User: The target is an EfeO-type cupredoxin-like domain-containing protein from a Hyphomicrobiales bacterium.

Target sequence: MPNVLIASLMTLLVSTGVASADEFALSIKDHHFEPAELQVPAGKEFTLTVTNEDATAEEFESDDFDAEKVIAGHQSVVIHMEPLDAGRYEFFGEYHEDSAKGALVAK

Starting minibinder: MSFEEQLEAMKKFAEEVKDKIPEKFMNMIYINIMDMENALNKVKAAGGKDPAAMKELEDVMPESFFILGVVLRQFAEYMRKKNQ

In silico complex, binder last:
């Protein structure tokens, strides 16, 4: 019994461990990004998954890192990001610019 | 106007402008139609007995026409810049 409990706890800790530094996620809900600011690694490739939890489309857009993706309601896109220099990179939802705003903060 | 009539109006508009505006803006209209169809189909699949699906449909329809307005303003701005 103690060996099973220890193994289950260690398996749980491993399976619920920190997400890879190369994979990051945003959500769109009620026309807002969650989180509004997302820290990402500077100088390294990463993936960014943007999930639209709303039932209607939104356009994920950035002039700072040249992104332009229309995301249908209830859908996700995966964006493969080239390395960013350290800095702040703004993004927005083109269909709801007044509310759907955010930034990647590369450090 | 019923939800089916609103969907058909969006489809009719898409057909009227087909091949008359850039593919980028047409694709945005097609995505609108897909979201409207998805919301309507959820209500139909539940036989009209899923309150959450009905609320989503009630929210999606006006929002889809708002998004069409945004797309058309983007197209108008595209044309203004192209003609400079």
């Amino acid at each position: 019994m103690p060996n099973v409990l220890i193994a289950s706890l260690m398996t749980l800790l491993v399976s619920t461990g920190v997400a890879s530094a190369d994979e990051f996620a945003l959500s769109i809900k009620d026309h807002h990004f969650e989180p509004a600011e997302l820290q990402v690694p500077a100088g390294k490739e990463f993936t960014l998954t943007v999930t639209n939890e709303d039932a209607t489309a939104e356009e994920f857009e950035s002039d700072d890192f040249d992104a332009e993706k229309v995301i249908a309601g209830h859908q996700s896109v995966v964006i493969h990001m080239e390395p960013l220099d350290a800095g702040r990179y703004e993004f927005f939802g083109e269909y709801h610019e007044d509310s759907a705003k955010g930034a990647l903060v590369a450090k | 106007m019923s939800f089916e009539e609103q969907l058909e109006a969006m489809k009719k508009f898409a057909e009227e402008v087909k091949d008359k505006i850039p593919e980028k803006f047409m694709n945005m209209i097609y995505i609108n139609i897909m979201d409207m169809e998805n919301a309507l189909n959820k209500v139909k699949a539940a036989g009209g007995k899923d309150p959450a699906a009905m609320k989503e449909l009630e929210d999606v329809m006006p929002e889809s026409f708002f998004i069409l307005g945004v797309v058309l303003r983007q197209f108008a701005e595209y044309m203004r810049k192209k003609n400079q």

Reply: All structures and outcomes here are computed predictions, not measurements.

User: With the starting binder as the reference, would D to Q at position 35 plus V to N at position 70 loosen its grip?

Reply: Yes, the predicted grip loosens greatly. In the reference, D35 on helix 2 touches target T56 and hydrogen-bonds to the backbone of target A57 and G73, while V70 on helix 3 rests against target Y95. The mutant has no reliable placement, and either substitution could be responsible.

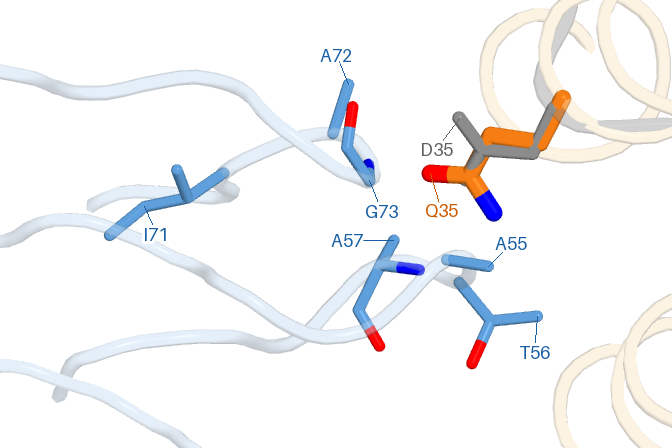
D to Q at position 35, overlaid on the reference pose near target T56, A57 and G73, with the old side chain gray, the new orange and target residues blue. These views use one predicted model apiece and draw its polar contacts as dashes; a bond that most other predictions lack is treated as absent in the text.

User: Does F to K at position 66 with Q to P at position 74 outperform the reference?

Reply: No, it is predicted to underperform. On helix 3, F66 grazes target Y95 and H96, and Q74 hydrogen-bonds to target E94. Neither replacement keeps steady contact, and proline may distort the helix. Binder V71 settles against target Y95, but binder M28 leaves target V70.

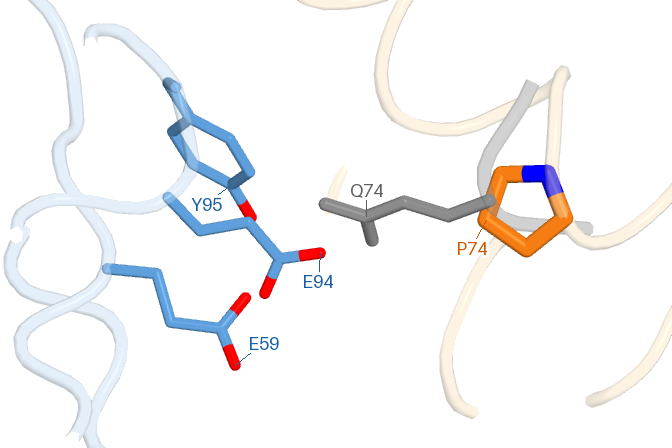
Q to P at position 74, with target E59, E94 and Y95.

User: Is E to L at position 63 better, worse or a tie?

Reply: Far worse, by prediction. E63 on helix 3 touches target T56 and hydrogen-bonds to target H96. Leucine cannot make that bond, which may explain why the mutant docks uncertainly.

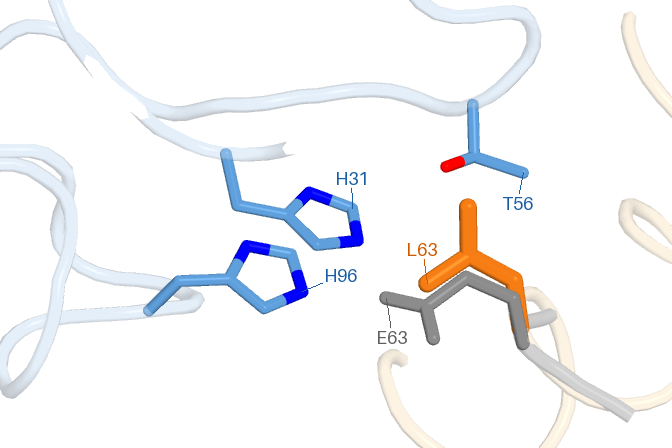
E to L at position 63, overlaid on the reference pose near target T56 and H96.

User: Would E to D at position 56 plus F to V at position 66 weaken the hold?

Reply: Yes, the modelled hold weakens. On helix 3, D56 preserves the glutamate's contact with target A55 and hydrogen bond to target H74. V66 skims target Y95 but no longer reaches H96, and binder I67 gains target T56. Such small shifts leave the cause unclear.

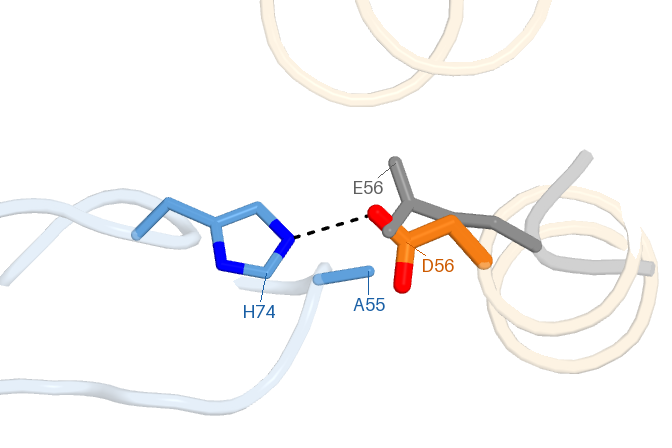
E to D at position 56, with target A55 and H74.

User: Does V to W at position 60 with I to V at position 67 beat the reference?

Reply: No, predicted binding falls far behind. Both sites are on helix 3, where V60 nestles against target A55 and T56, and I67 against target Y95. With one enlarged and the other shortened, no dependable pose emerges.

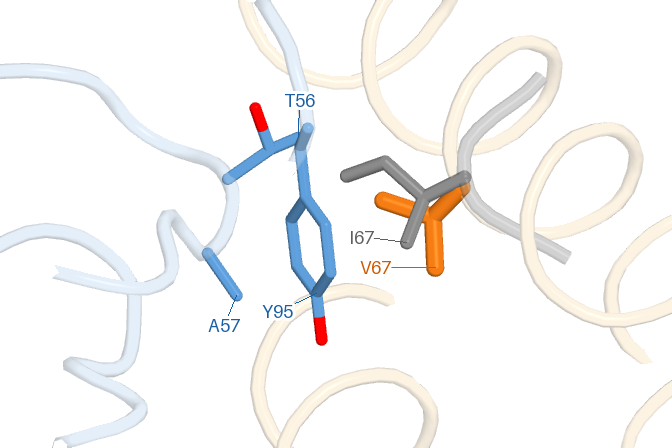
I to V at position 67, overlaid on the reference pose near target T56, A57 and Y95.

User: How would you tag I to V at position 31 plus E to L at position 56?

Reply: Much worse, as computed. On helix 2, V31 touches target V70 and A72, as isoleucine does. L56 stays against target A55 but loses the hydrogen bond to target H74, a plausible cost, though not isolated here. Binder V60 also leaves target A55, while binder I67 gains target A57.

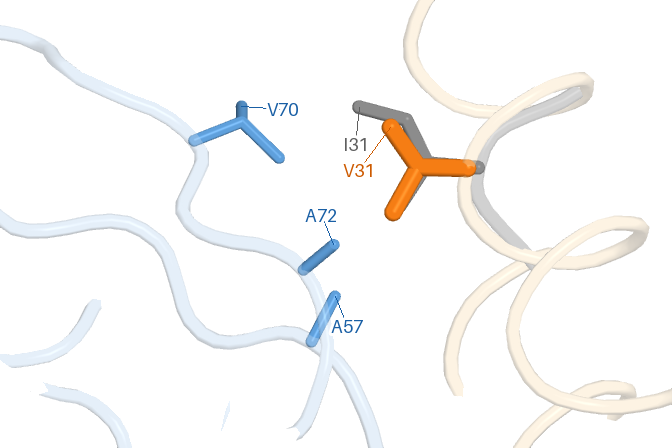
I to V at position 31, with target A57, V70 and A72.

User: Would V to W at position 60 alone lose grip?

Reply: Yes, the predicted loss is large. The mutant cannot be placed reliably, suggesting that the spot valine fills against target A55 and T56 is too tight for tryptophan.

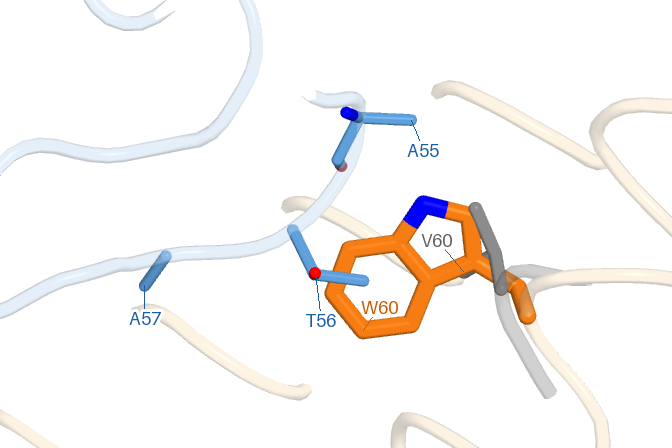
V to W at position 60, overlaid on the reference pose near target A55, T56 and A57.

User: Does E to T at both positions 56 and 63 outperform the reference?

Reply: No, it is expected to do far worse. These glutamates hydrogen-bond to target H74 and H96, respectively. Threonine is polar but uncharged and probably too short to stand in, and the pose becomes uncertain.

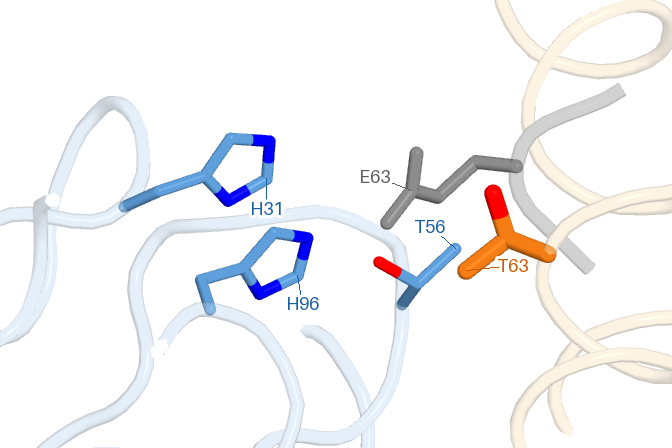
E to T at position 63, with target H31, T56 and H96.

User: Better, worse or tie for E to R at position 58?

Reply: A predicted tie. Neither side chain at this helix 3 site steadily contacts the target, which probably explains why the charge reversal is tolerated.

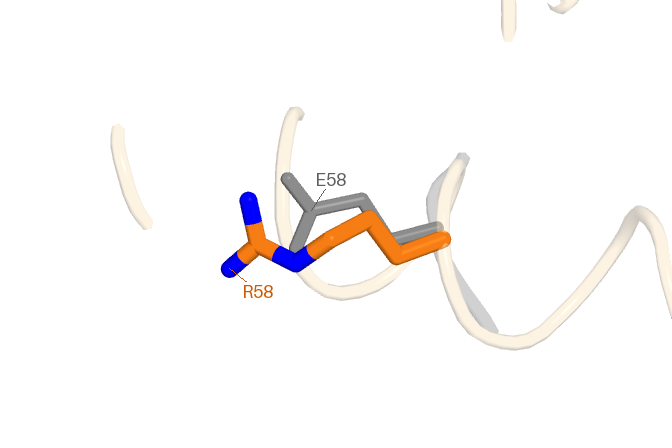
E to R at position 58, with no target residue close enough to draw.

User: Would F to L at position 66 loosen the grip?

Reply: Yes, the computed grip loosens. Leucine loses phenylalanine's light contact with target Y95 and H96. The ring may contribute more than that contact suggests, perhaps also by supporting the binder's fold.

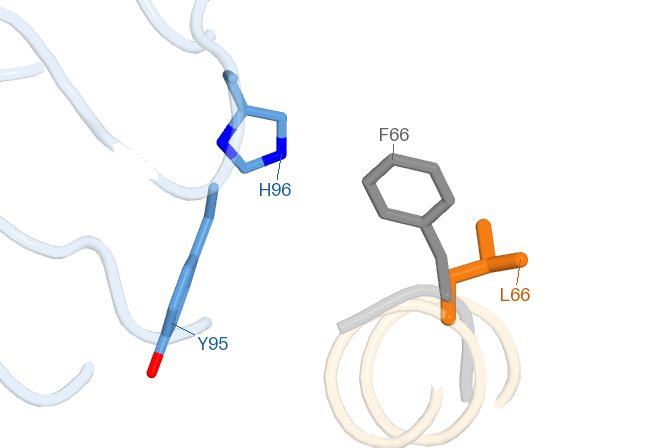
F to L at position 66, with target Y95 and H96.

User: Does I to V at position 67 alone bind better than the reference?

Reply: No, it is predicted to bind far worse. Valine still lies against target Y95, so the contacts don't explain the drop. Isoleucine's extra carbon may give a snugger fit.

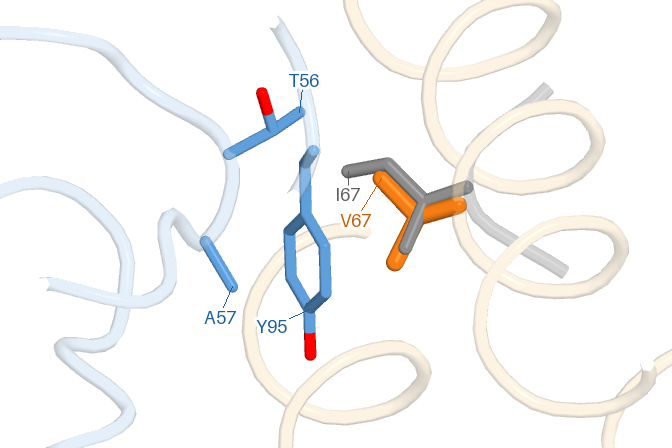
I to V at position 67, with target T56, A57 and Y95.

User: Which tag fits I to V at position 31 plus E to V at position 63?

Reply: Far worse, in the prediction. No trustworthy pose remains. V31 trims the side chain facing target V70 and A72, and V63 cannot hydrogen-bond to target H96. The latter echoes the leucine result, though both substitutions may contribute.

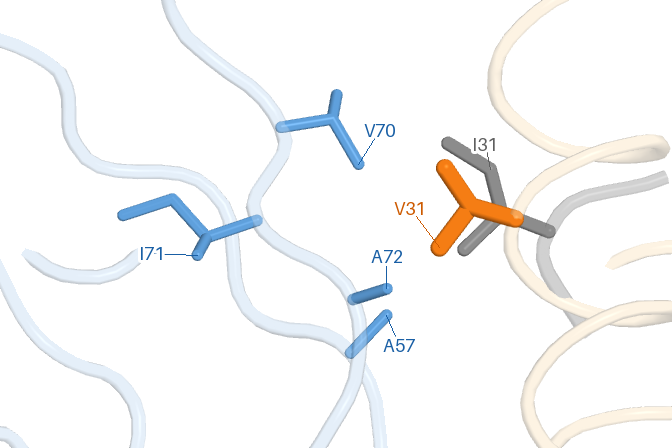
I to V at position 31, with target A57, V70 and A72.

User: Would K to E at position 24 weaken the hold?

Reply: No, the predicted hold stays about the same. K24 on helix 2 forms a salt bridge with target E68, while glutamate makes no steady contact. The bridge seems dispensable, perhaps because water competes for it.

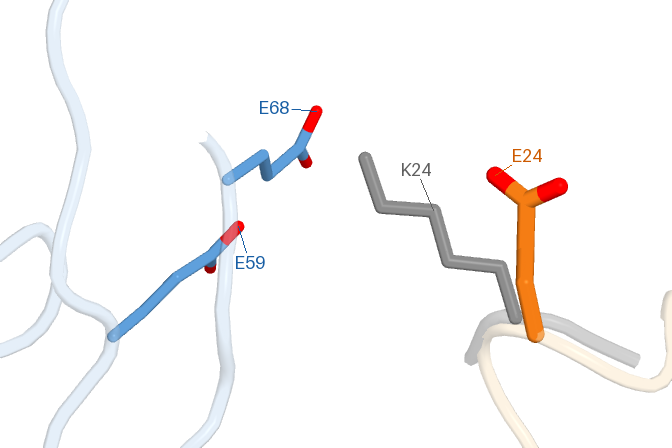
K to E at position 24, with target E59 and E68.

User: Does V to I at position 71 with Q to K at position 74 outperform the reference?

Reply: Yes, it is predicted to outperform, and becomes the new reference. On helix 3, I71 brushes target Y95 just as valine does. K74 replaces glutamine's hydrogen bond to target E94 with salt bridges to target E59 and E94, and also lies against E94. Positive charge suits this acidic patch and probably helps, though neither substitution is tested alone.

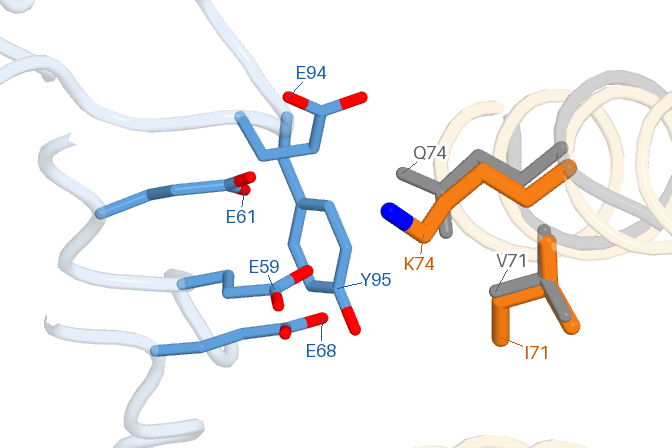
V to I at position 71 and Q to K at position 74, with target E59, E94 and Y95.

User: Is M to E at position 28 better, worse or a tie?

Reply: Better, by prediction, so it joins I71 and K74 in the reference. On helix 2, E28 keeps methionine's contact with target V70 and adds a hydrogen bond to target Y95, and binder I71 now packs against that tyrosine. These gains apparently outweigh the like charge of nearby target E59.

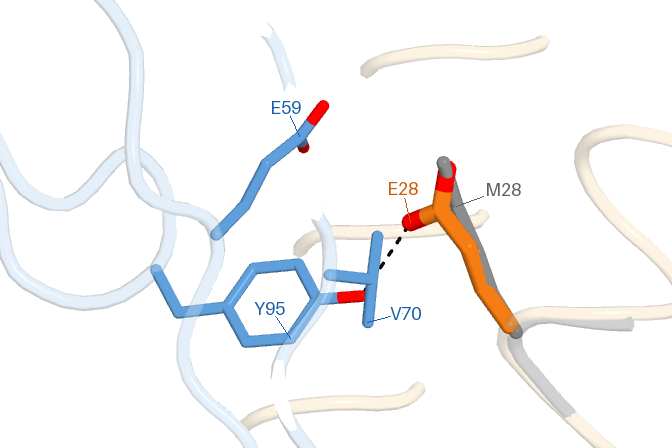
M to E at position 28, with target E59, V70 and Y95.

User: Would K to E at position 24 cost this new reference any grip?

Reply: No, the modelled grip is about unchanged. The salt bridge to target E68 again disappears with little consequence, and the reference keeps K24.

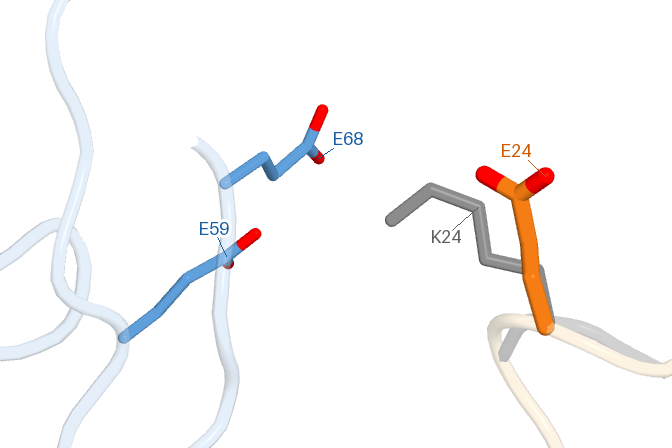
K to E at position 24, with target E59 and E68.

User: Does E to L at position 28 with K to R at position 42 beat the reference?

Reply: No, predicted binding is weaker. L28 still touches target V70 but cannot hydrogen-bond to target Y95. On helix 2, K42 hydrogen-bonds to target H74 in the reference, whereas R42 only grazes target A55 and H74. Binder I71's packing on target Y95 and binder K24's salt bridge also go. Either substitution could be responsible.

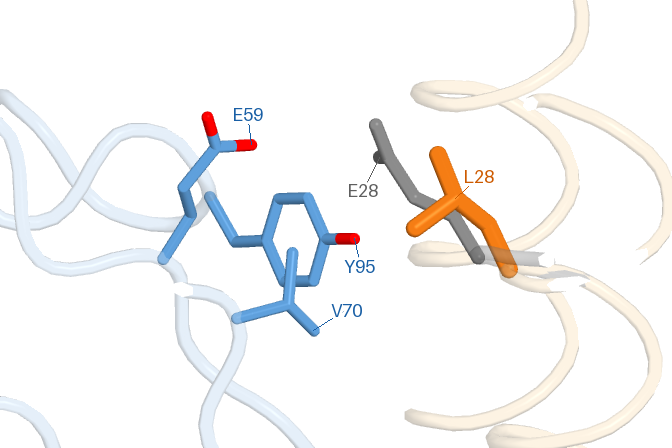
E to L at position 28, with target E59, V70 and Y95.

User: How would you tag D to M at position 35?

Reply: Worse, as modelled. Methionine touches target T56, A72 and G73 but gives up aspartate's hydrogen bonds to the target backbone, which greasy contact apparently cannot replace. Binder K42 also loses its bond to target H74, and binder E28 nears the like-charged target E68.

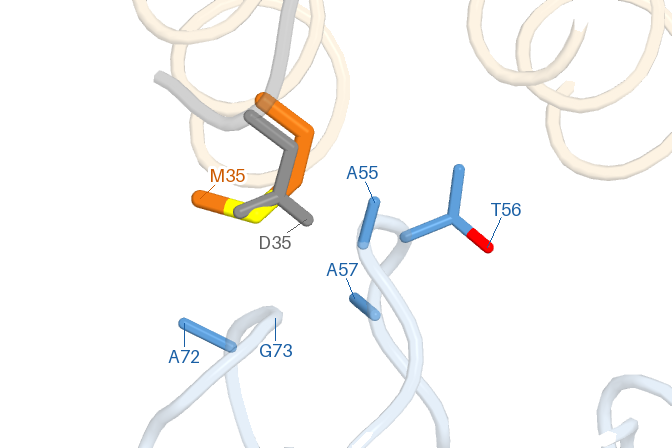
D to M at position 35, with target T56, A57, A72 and G73.

User: Which design is best overall, and what does this target want?

Reply: The best carries M to E at position 28, V to I at position 71 and Q to K at position 74. It has a confidently modelled interface and is predicted to bind far better than the start.

Final sequence: MSFEEQLEAMKKFAEEVKDKIPEKFMNEIYINIMDMENALNKVKAAGGKDPAAMKELEDVMPESFFILGVILRKFAEYMRKKNQ

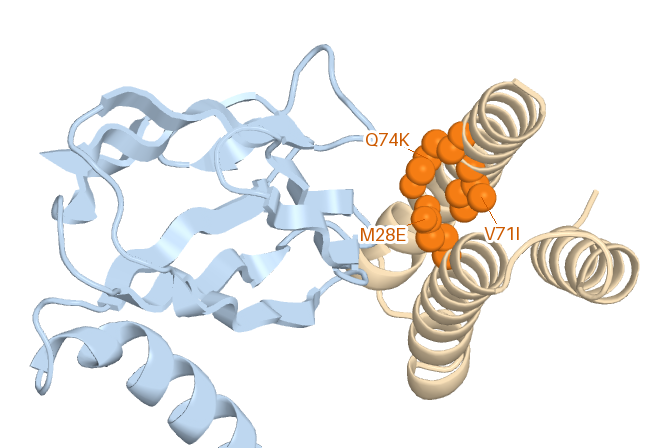
The final complex, with the target pale blue, the binder pale orange and side chains that differ from the start as orange spheres.

The predictions favor acidic binder residues that hydrogen-bond: E28 to target Y95, D35 to the backbone of target A57 and G73, and E63 to target H96. With evidence only from paired substitutions, they also favor E56 at target H74 and K74 facing target E59 and E94.

For packing, they favor compact V60 against target A55 and T56, I67 against target Y95, and aromatic F66 nearby. Binder V70 and I71 also cover that tyrosine, and binder I31 meets target V70 and A72, though none of these is tested alone.

Binder positions 24 and 58 tolerate charge reversal. The predictions discourage replacing the hydrogen-bonding acids with hydrophobic residues, adding bulk at position 60, and shrinking the side chains at 66 or 67.